The target is a LysR family transcriptional regulator from Bacillales, possibly a single domain of it.

Target sequence: MELRHLESFKVVCEQLHFTKAAELLNIAQPTLSQQIKALEDGIGTPLFDRMGKRIAITEAGHILYEQCIQIFRNLDYAHDAINDLRTMQRGKLVLGVLPCDLDELLTPVMIEFYQEFPNIFSGSIEK

Starting nanobody, numbered sequentially along the chain: EVQLVESGGGLVQAGGSLRLSCVASGISIEGALMAWYRQPPGNERDWVATIKDDYATYADSVKGRFTVSRDNAKNTLYLQMNSLEPEDTATYYCWDMRRDIWGQGTLVTVSS

Co-folded model of the target and the binder:
Amino acid sequence: MELRHLESFKVVCEQLHFTKAAELLNIAQPTLSQQIKALEDGIGTPLFDRMGKRIAITEAGHILYEQCIQIFRNLDYAHDAINDLRTMQRGKLVLGVLPCDLDELLTPVMIEFYQEFPNIFSGSIEK
Amino acid sequence: EVQLVESGGGLVQAGGSLRLSCVASGISIEGALMAWYRQPPGNERDWVATIKDDYATYADSVKGRFTVSRDNAKNTLYLQMNSLEPEDTATYYCWDMRRDIWGQGTLVTVSS
Repeated sequence: MELRHLESFKVVCEQLHFTKAAELLNIAQPTLSQQIKALEDGIGTPLFDRMGKRIAITEAGHILYEQCIQIFRNLDYAHDAINDLRTMQRGKLVLGVLPCDLDELLTPVMIEFYQEFPNIFSGSIEK
Repeated sequence: EVQLVESGGGLVQAGGSLRLSCVASGISIEGALMAWYRQPPGNERDWVATIKDDYATYADSVKGRFTVSRDNAKNTLYLQMNSLEPEDTATYYCWDMRRDIWGQGTLVTVSS
């Protein structure tokens, strides 16, 4: 299960339209379909029902979508915490307040994720 | 401020009907991806139904008994619950899925 595939899944859930989701993700529609299929194969059950022109989220898809929202929220919070550390804006922050090791927060995977998926945290934000 | 407020819950006998309302303020729910969830006492939240535009889908446990609709003029999402059973006892929540906004919930108790 790759984070890129989870991002694609989240956008398809929100659009319920593969072509529109592919446009928002700036990828070809066949590529999006392959990412969704790979995710479904890895989980072992369909995440969408494809009923003619309509797409619906399955019960398994709803379980995953609820968790996806939390996963990406946690990644956004981690990104903000790492940025604060690197800019030294947290001058009075005690490292013991963070429950995880700083090395894990600064892993190349986290940095690469933000660079590869900048739009995950730019979804609809209500003021 | 953006809010979702559920109402219409209460005590109902098995076989009865109840209609829940979810009034949105601060946002329009027209065309939005909206859902109903429920949390039975002592259990995790379970998916009930989802609607986008005019198309709704339902969990197997409520299919044929529950209907989701929305009234865009009143900015309100509805859950019509028919043929209620004691297993439907739960706190019911509406959720704006894309915005990740939950209502406070309304309690439905189905007595036998």

All structures and effects described here come from computation, and none has been measured experimentally.

## Trial 1: L33V+A56P

Binder L33, in CDR1, only grazes target C13, E14 and L16, while binder A56, in CDR2, makes no lasting contact. The pair is predicted to hurt binding severely. No reliable binding pose emerges, and the starting design remains the template. Valine shortens the side chain and proline constrains the backbone, but their effects cannot be separated.

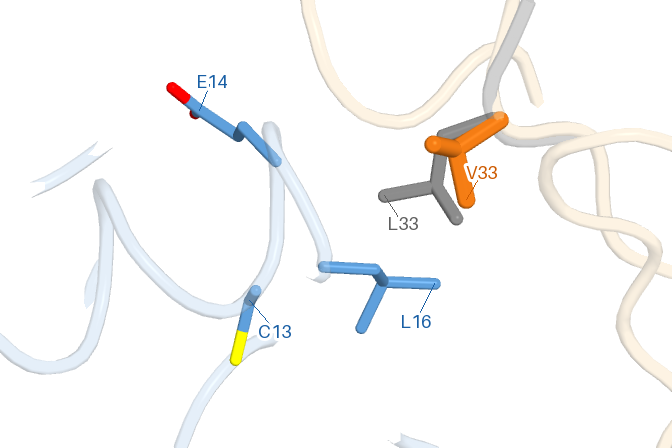
L33V near target C13, E14 and L16, overlaid on the earlier pose, with the old side chain gray, the new one orange and target residues blue. Only one of the repeated predictions is pictured each time, with dashes for its possible hydrogen bonds; only those that persist from model to model count as bonds in the text.

## Trial 2: T57I+R99G

Binder T57, in CDR2, rests against A56 on a target strand. Binder R99, in CDR3, has no persistent contact. This variant may well bind far less tightly than the template, as the prediction cannot place it with confidence. Losing the threonine hydroxyl or loosening CDR3 with glycine could be responsible. Neither substitution is kept.

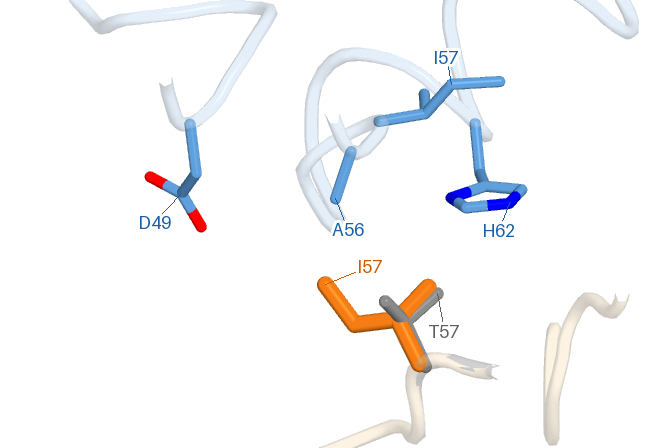
T57I near target A56, I57 and H62, overlaid on the earlier pose.

## Trial 3: L33W

Tryptophan replaces binder L33, which lightly brushes target C13, E14 and L16. The computed verdict is a severely impaired binder, and the template stands. The variant has no dependable pose. Although leucine makes little contact, the space around it is probably too small for an indole ring.

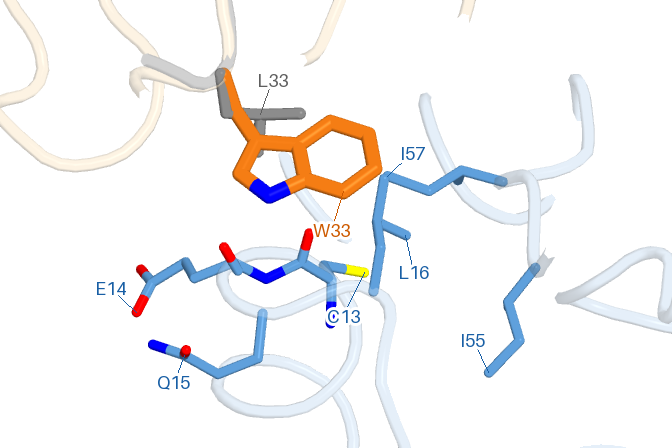
L33W near target C13, E14, Q15 and L16, overlaid on the earlier pose.

## Trial 4: K52R+A59L

Both positions lie in CDR2, where binder K52 lies against target Q15 and L16 and binder A59 just reaches target E59. One would expect this variant to bind much more weakly than the template. No convincing complex is obtained, and the pair is dropped. Both side chains grow, so crowding is plausible at either site.

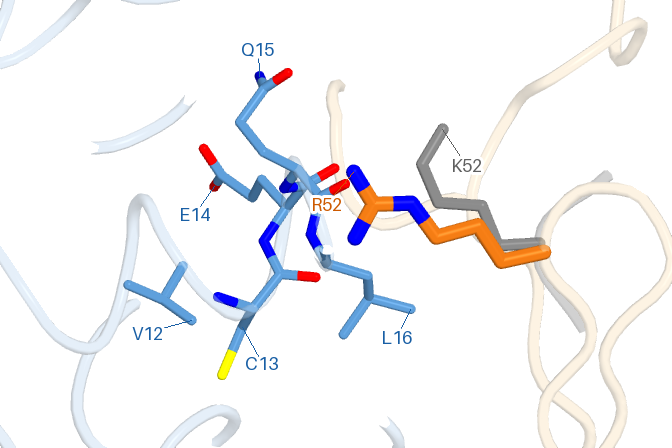
K52R near target E14, Q15 and L16, overlaid on the earlier pose.

## Trial 5: L33Y

Tyrosine replaces binder L33 at its glancing contact with target C13, E14 and L16. The substitution is predicted to harm binding greatly and is not retained. As with tryptophan, the pose is uncertain, which suggests that a rigid aromatic ring fits poorly here.

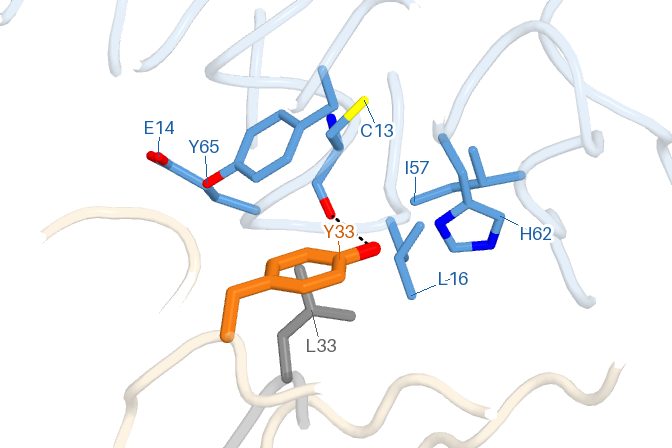
L33Y near target C13, E14, L16 and Y65.

## Trial 6: K52N+D100Q

Binder K52 contacts target Q15 and L16. Binder D100, in CDR3, lies against I69 and forms a salt bridge with R73, both on a target helix. Taken together, the substitutions may well give tighter binding in the prediction, and the variant becomes the template.

Binder N52 retains the L16 contact, and Q100 stays on I69 while hydrogen bonding to R73. Elsewhere, binder L33 settles against target E14, M97 meets target H62, and R98 hydrogen bonds to the backbone of E14. Smaller bulk at 52 or loss of negative charge near the target's glutamates might allow closer seating, but neither substitution can be credited alone.

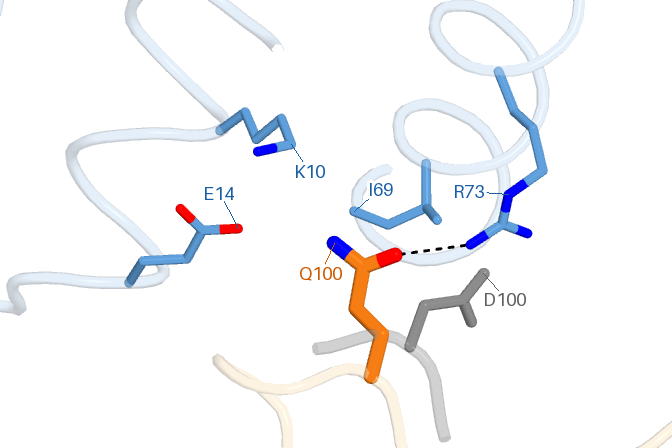
D100Q near target K10, E14, I69 and R73.

## Trial 7: W95K

Binder W95, at the base of CDR3, rests on the helical target residue Y65. With lysine in its place, the computed verdict is an improved binder, and W95K joins the template.

K95 forms a salt bridge with target E66. Binder framework residue Y37 now contacts and hydrogen bonds to E66 as well, and binder D60 gains a backbone hydrogen bond with target E59, while L33 loses its contact with target E14. Lysine probably suits this site because it complements the glutamate's charge and leaves room for Y37 to approach.

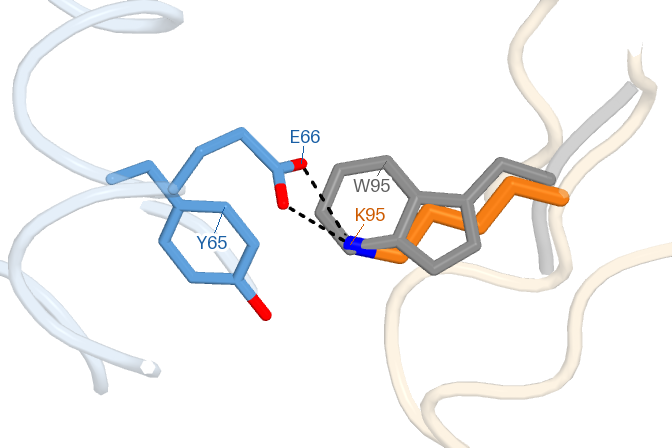
W95K near target Y65 and E66.

## Trial 8: N52H+Q100E

Binder N52 touches L16 in a target loop. In the current template, binder Q100 hydrogen bonds to target Y65 and lies against I69. One would expect this variant to bind more weakly, so the template is unchanged.

H52 still touches L16. E100 keeps the glutamine's contacts and also leans on Y65, and binder W102 reaches target E66. However, the new carboxylate sits near target E14 and E66. Repulsion may outweigh the added packing, although histidine could also contribute.

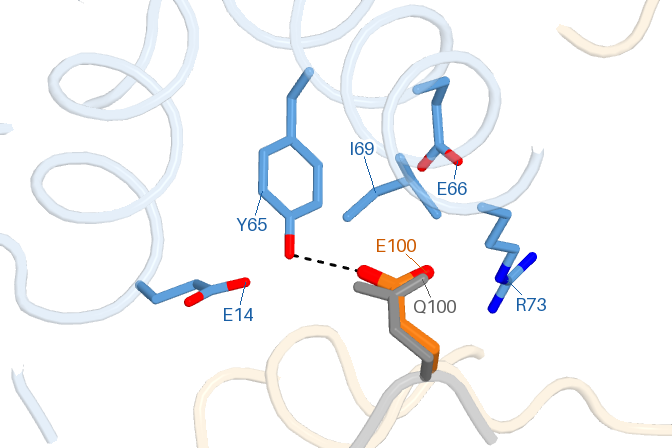
Q100E near target E14, Y65, E66 and I69.

## Trial 9: T50E+M97F

Binder T50, in CDR2, contacts and hydrogen bonds to target H62. Binder M97, in CDR3, rests on target Y65 and forms a backbone hydrogen bond with it. The pair is predicted to hurt binding badly and is discarded. No trustworthy pose remains. A longer, charged side chain at 50 or a rigid ring at 97 could disrupt the fit against this helix.

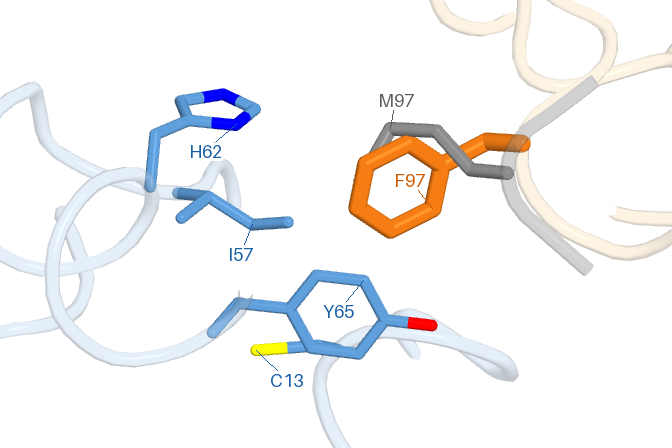
M97F near target C13, I57, H62 and Y65.

## Trial 10: L33F

Binder L33 now lies against target L16. Taken alone, L33F may well leave predicted binding far weaker than that of the template, and it is not adopted.

F33 contacts target C13, E14, I57 and Y65. Binder N52 gains a hydrogen bond to the backbone of C13, and binder Y55 and T57 meet target A56. In exchange, Y37 loses its packing on target E66, D60 its backbone hydrogen bond with target E59, and Q100 its hydrogen bond to target Y65. The ring appears to shift the binder, gaining local contact at the expense of interactions along the helix.

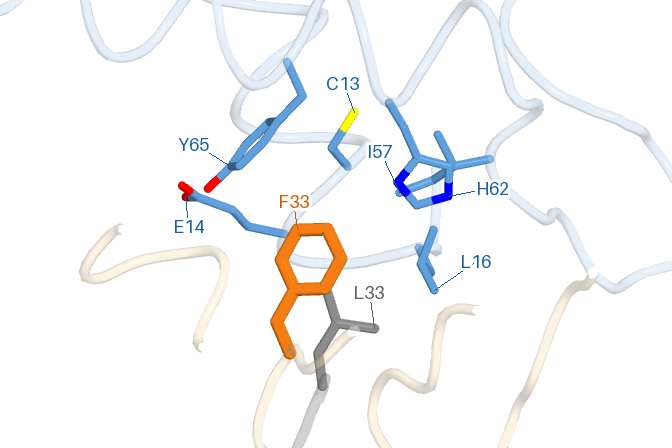
L33F near target C13, E14, I57 and Y65.

## Trial 11: L33F+Y55P

Binder L33 contacts target L16, and binder Y55, in CDR2, lies across the target strand residues M51 and R54. The computed verdict is a greatly impaired binder with no credible pose, so the template stays. L33F is already unfavorable by itself. Proline may add to the problem by removing the ring at 55 and restricting the loop.

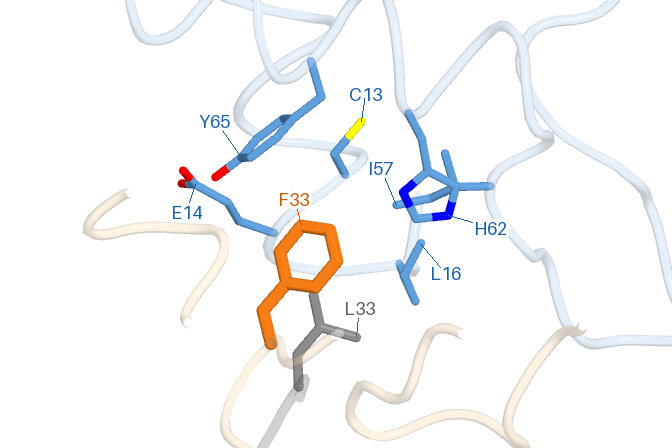
L33F, from the double variant, near target C13, E14, L16 and Y65.

## Trial 12: N52K

This substitution restores the original lysine in place of binder N52, which touches target L16. One would expect far weaker binding than with the template, and asparagine is retained. The variant cannot be positioned reliably. Lysine is accommodated in the starting design, so its length or charge may conflict with the later substitutions. The result supports N52 in this background without settling its share of the gain in trial 6.

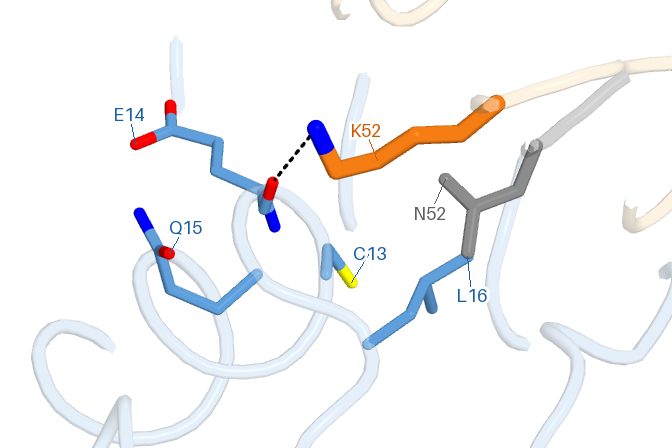
N52K near target C13, E14, Q15 and L16.

## Trial 13: R98Y

Binder R98, in CDR3, lies against target E14 and hydrogen bonds to its backbone. Tyrosine here is predicted to hurt binding and is not carried forward. Y98 keeps the packing on E14 but loses the hydrogen bond and the positive charge. These losses may matter, or the ring may simply fit less well, and the contacts do not decide between the two.

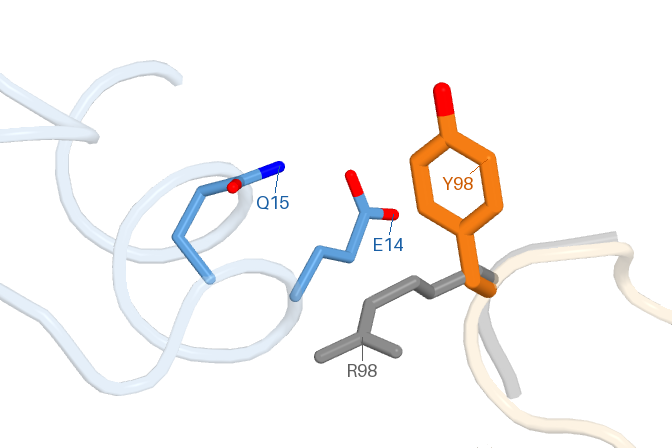
R98Y near target E14 and Q15.

## Trial 14: L33V+T57F

Binder L33 rests on target L16, whereas binder T57 now only skims target A56 and I57. This variant may well bind far less tightly than the template, since no secure pose is predicted. Both substitutions are dropped. Each position has also been changed in an earlier unfavorable pair, but neither valine at 33 nor phenylalanine at 57 is tested alone, so the cause is unresolved.

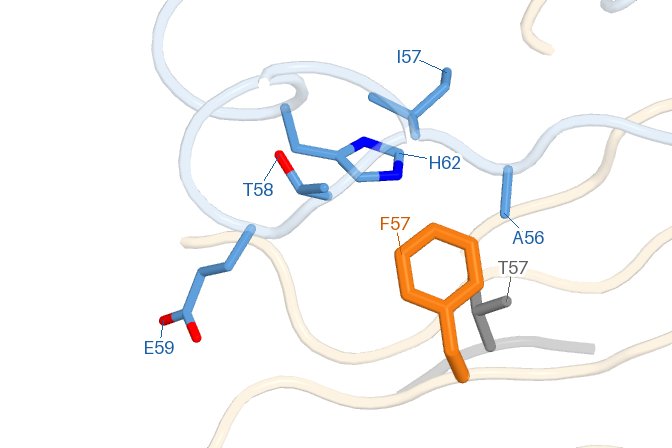
T57F near target A56, I57, E59 and H62.

## Trial 15: Y55L+R98I

Binder Y55 contacts target M51 and R54, and binder R98 contacts target E14 and hydrogen bonds to its backbone. The computed verdict is an improved binder, and both substitutions enter the template.

L55 keeps the contacts with M51 and R54. I98 stays against E14 without the hydrogen bond, so that bond is dispensable in this combination. Compact aliphatic side chains may fit well against methionine and the nonpolar stems of arginine and glutamate. The contacts alone do not explain the gain or show which substitution supplies it.

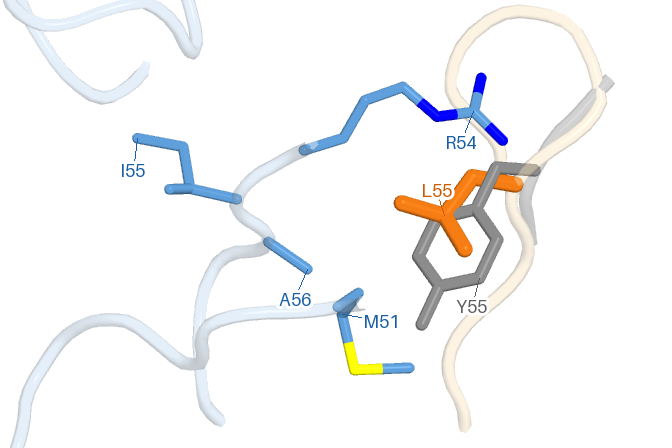
Y55L near target M51, R54, I55 and A56.

## Trial 16: L55I+Q100E

Binder L55 lies against target M51 and R54, while binder Q100 hydrogen bonds to target Y65 and touches I69. One would expect this variant to bind more weakly than the template, which is retained.

All these contacts persist, but E100 brings a negative charge close to target E66. The parallel with trial 8 points to repulsion, although Q100E is never isolated and the different branching of isoleucine may also matter.

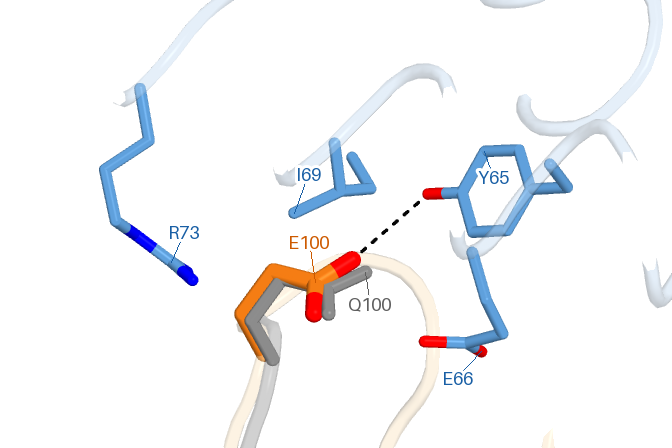
Q100E near target Y65, E66, I69 and R73.

## Final design

The best design is the variant from trial 15, carrying K52N+Y55L+W95K+R98I+D100Q. It is predicted to bind far better than the starting nanobody, with a confidently modelled interface.

Final sequence: EVQLVESGGGLVQAGGSLRLSCVASGISIEGALMAWYRQPPGNERDWVATINDDLATYADSVKGRFTVSRDNAKNTLYLQMNSLEPEDTATYYCKDMIRQIWGQGTLVTVSS

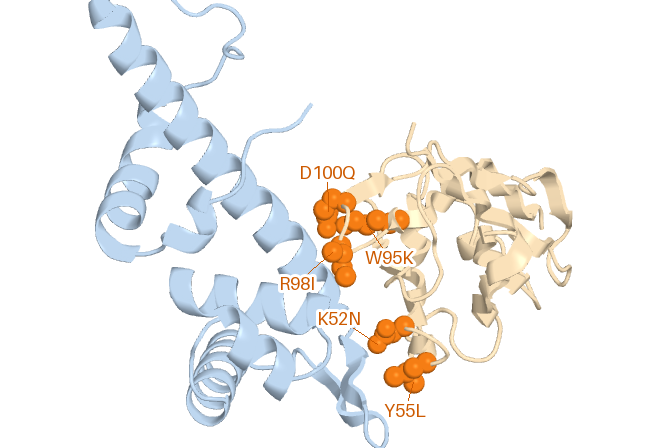
The final complex, with the target pale blue, the binder pale orange and the side chains that differ from the start shown as orange spheres.

## What the predictions favor

Much of the modelled interface follows the target helix from E59 to I69. Target E66 favors positive and hydrogen-bonding partners, supplied by binder K95 and Y37. Target H62 hydrogen bonds to binder W47 and T50, with W47 also resting on target E59. Binder D60 makes a backbone hydrogen bond with E59 despite their like charges. Target Y65 and I69 are served by flexible M97 and neutral, polar Q100.

Beside this helix, the predictions favor side chains of modest size: binder L33 and N52 against target L16, and I98 against target E14. On the target strand, binder L55 provides aliphatic packing against M51 and R54, and binder D54 forms a salt bridge with that arginine.

The clearest things to avoid are aromatic rings at binder position 33 and, in the later background, lysine at 52 and tyrosine at 98. Glutamate at 100, close to target E66, also appears unfavorable. The changes at 50, 56, 57, 59, 97 and 99 fare poorly only as members of pairs, so they call for caution without ruling out any individual substitution.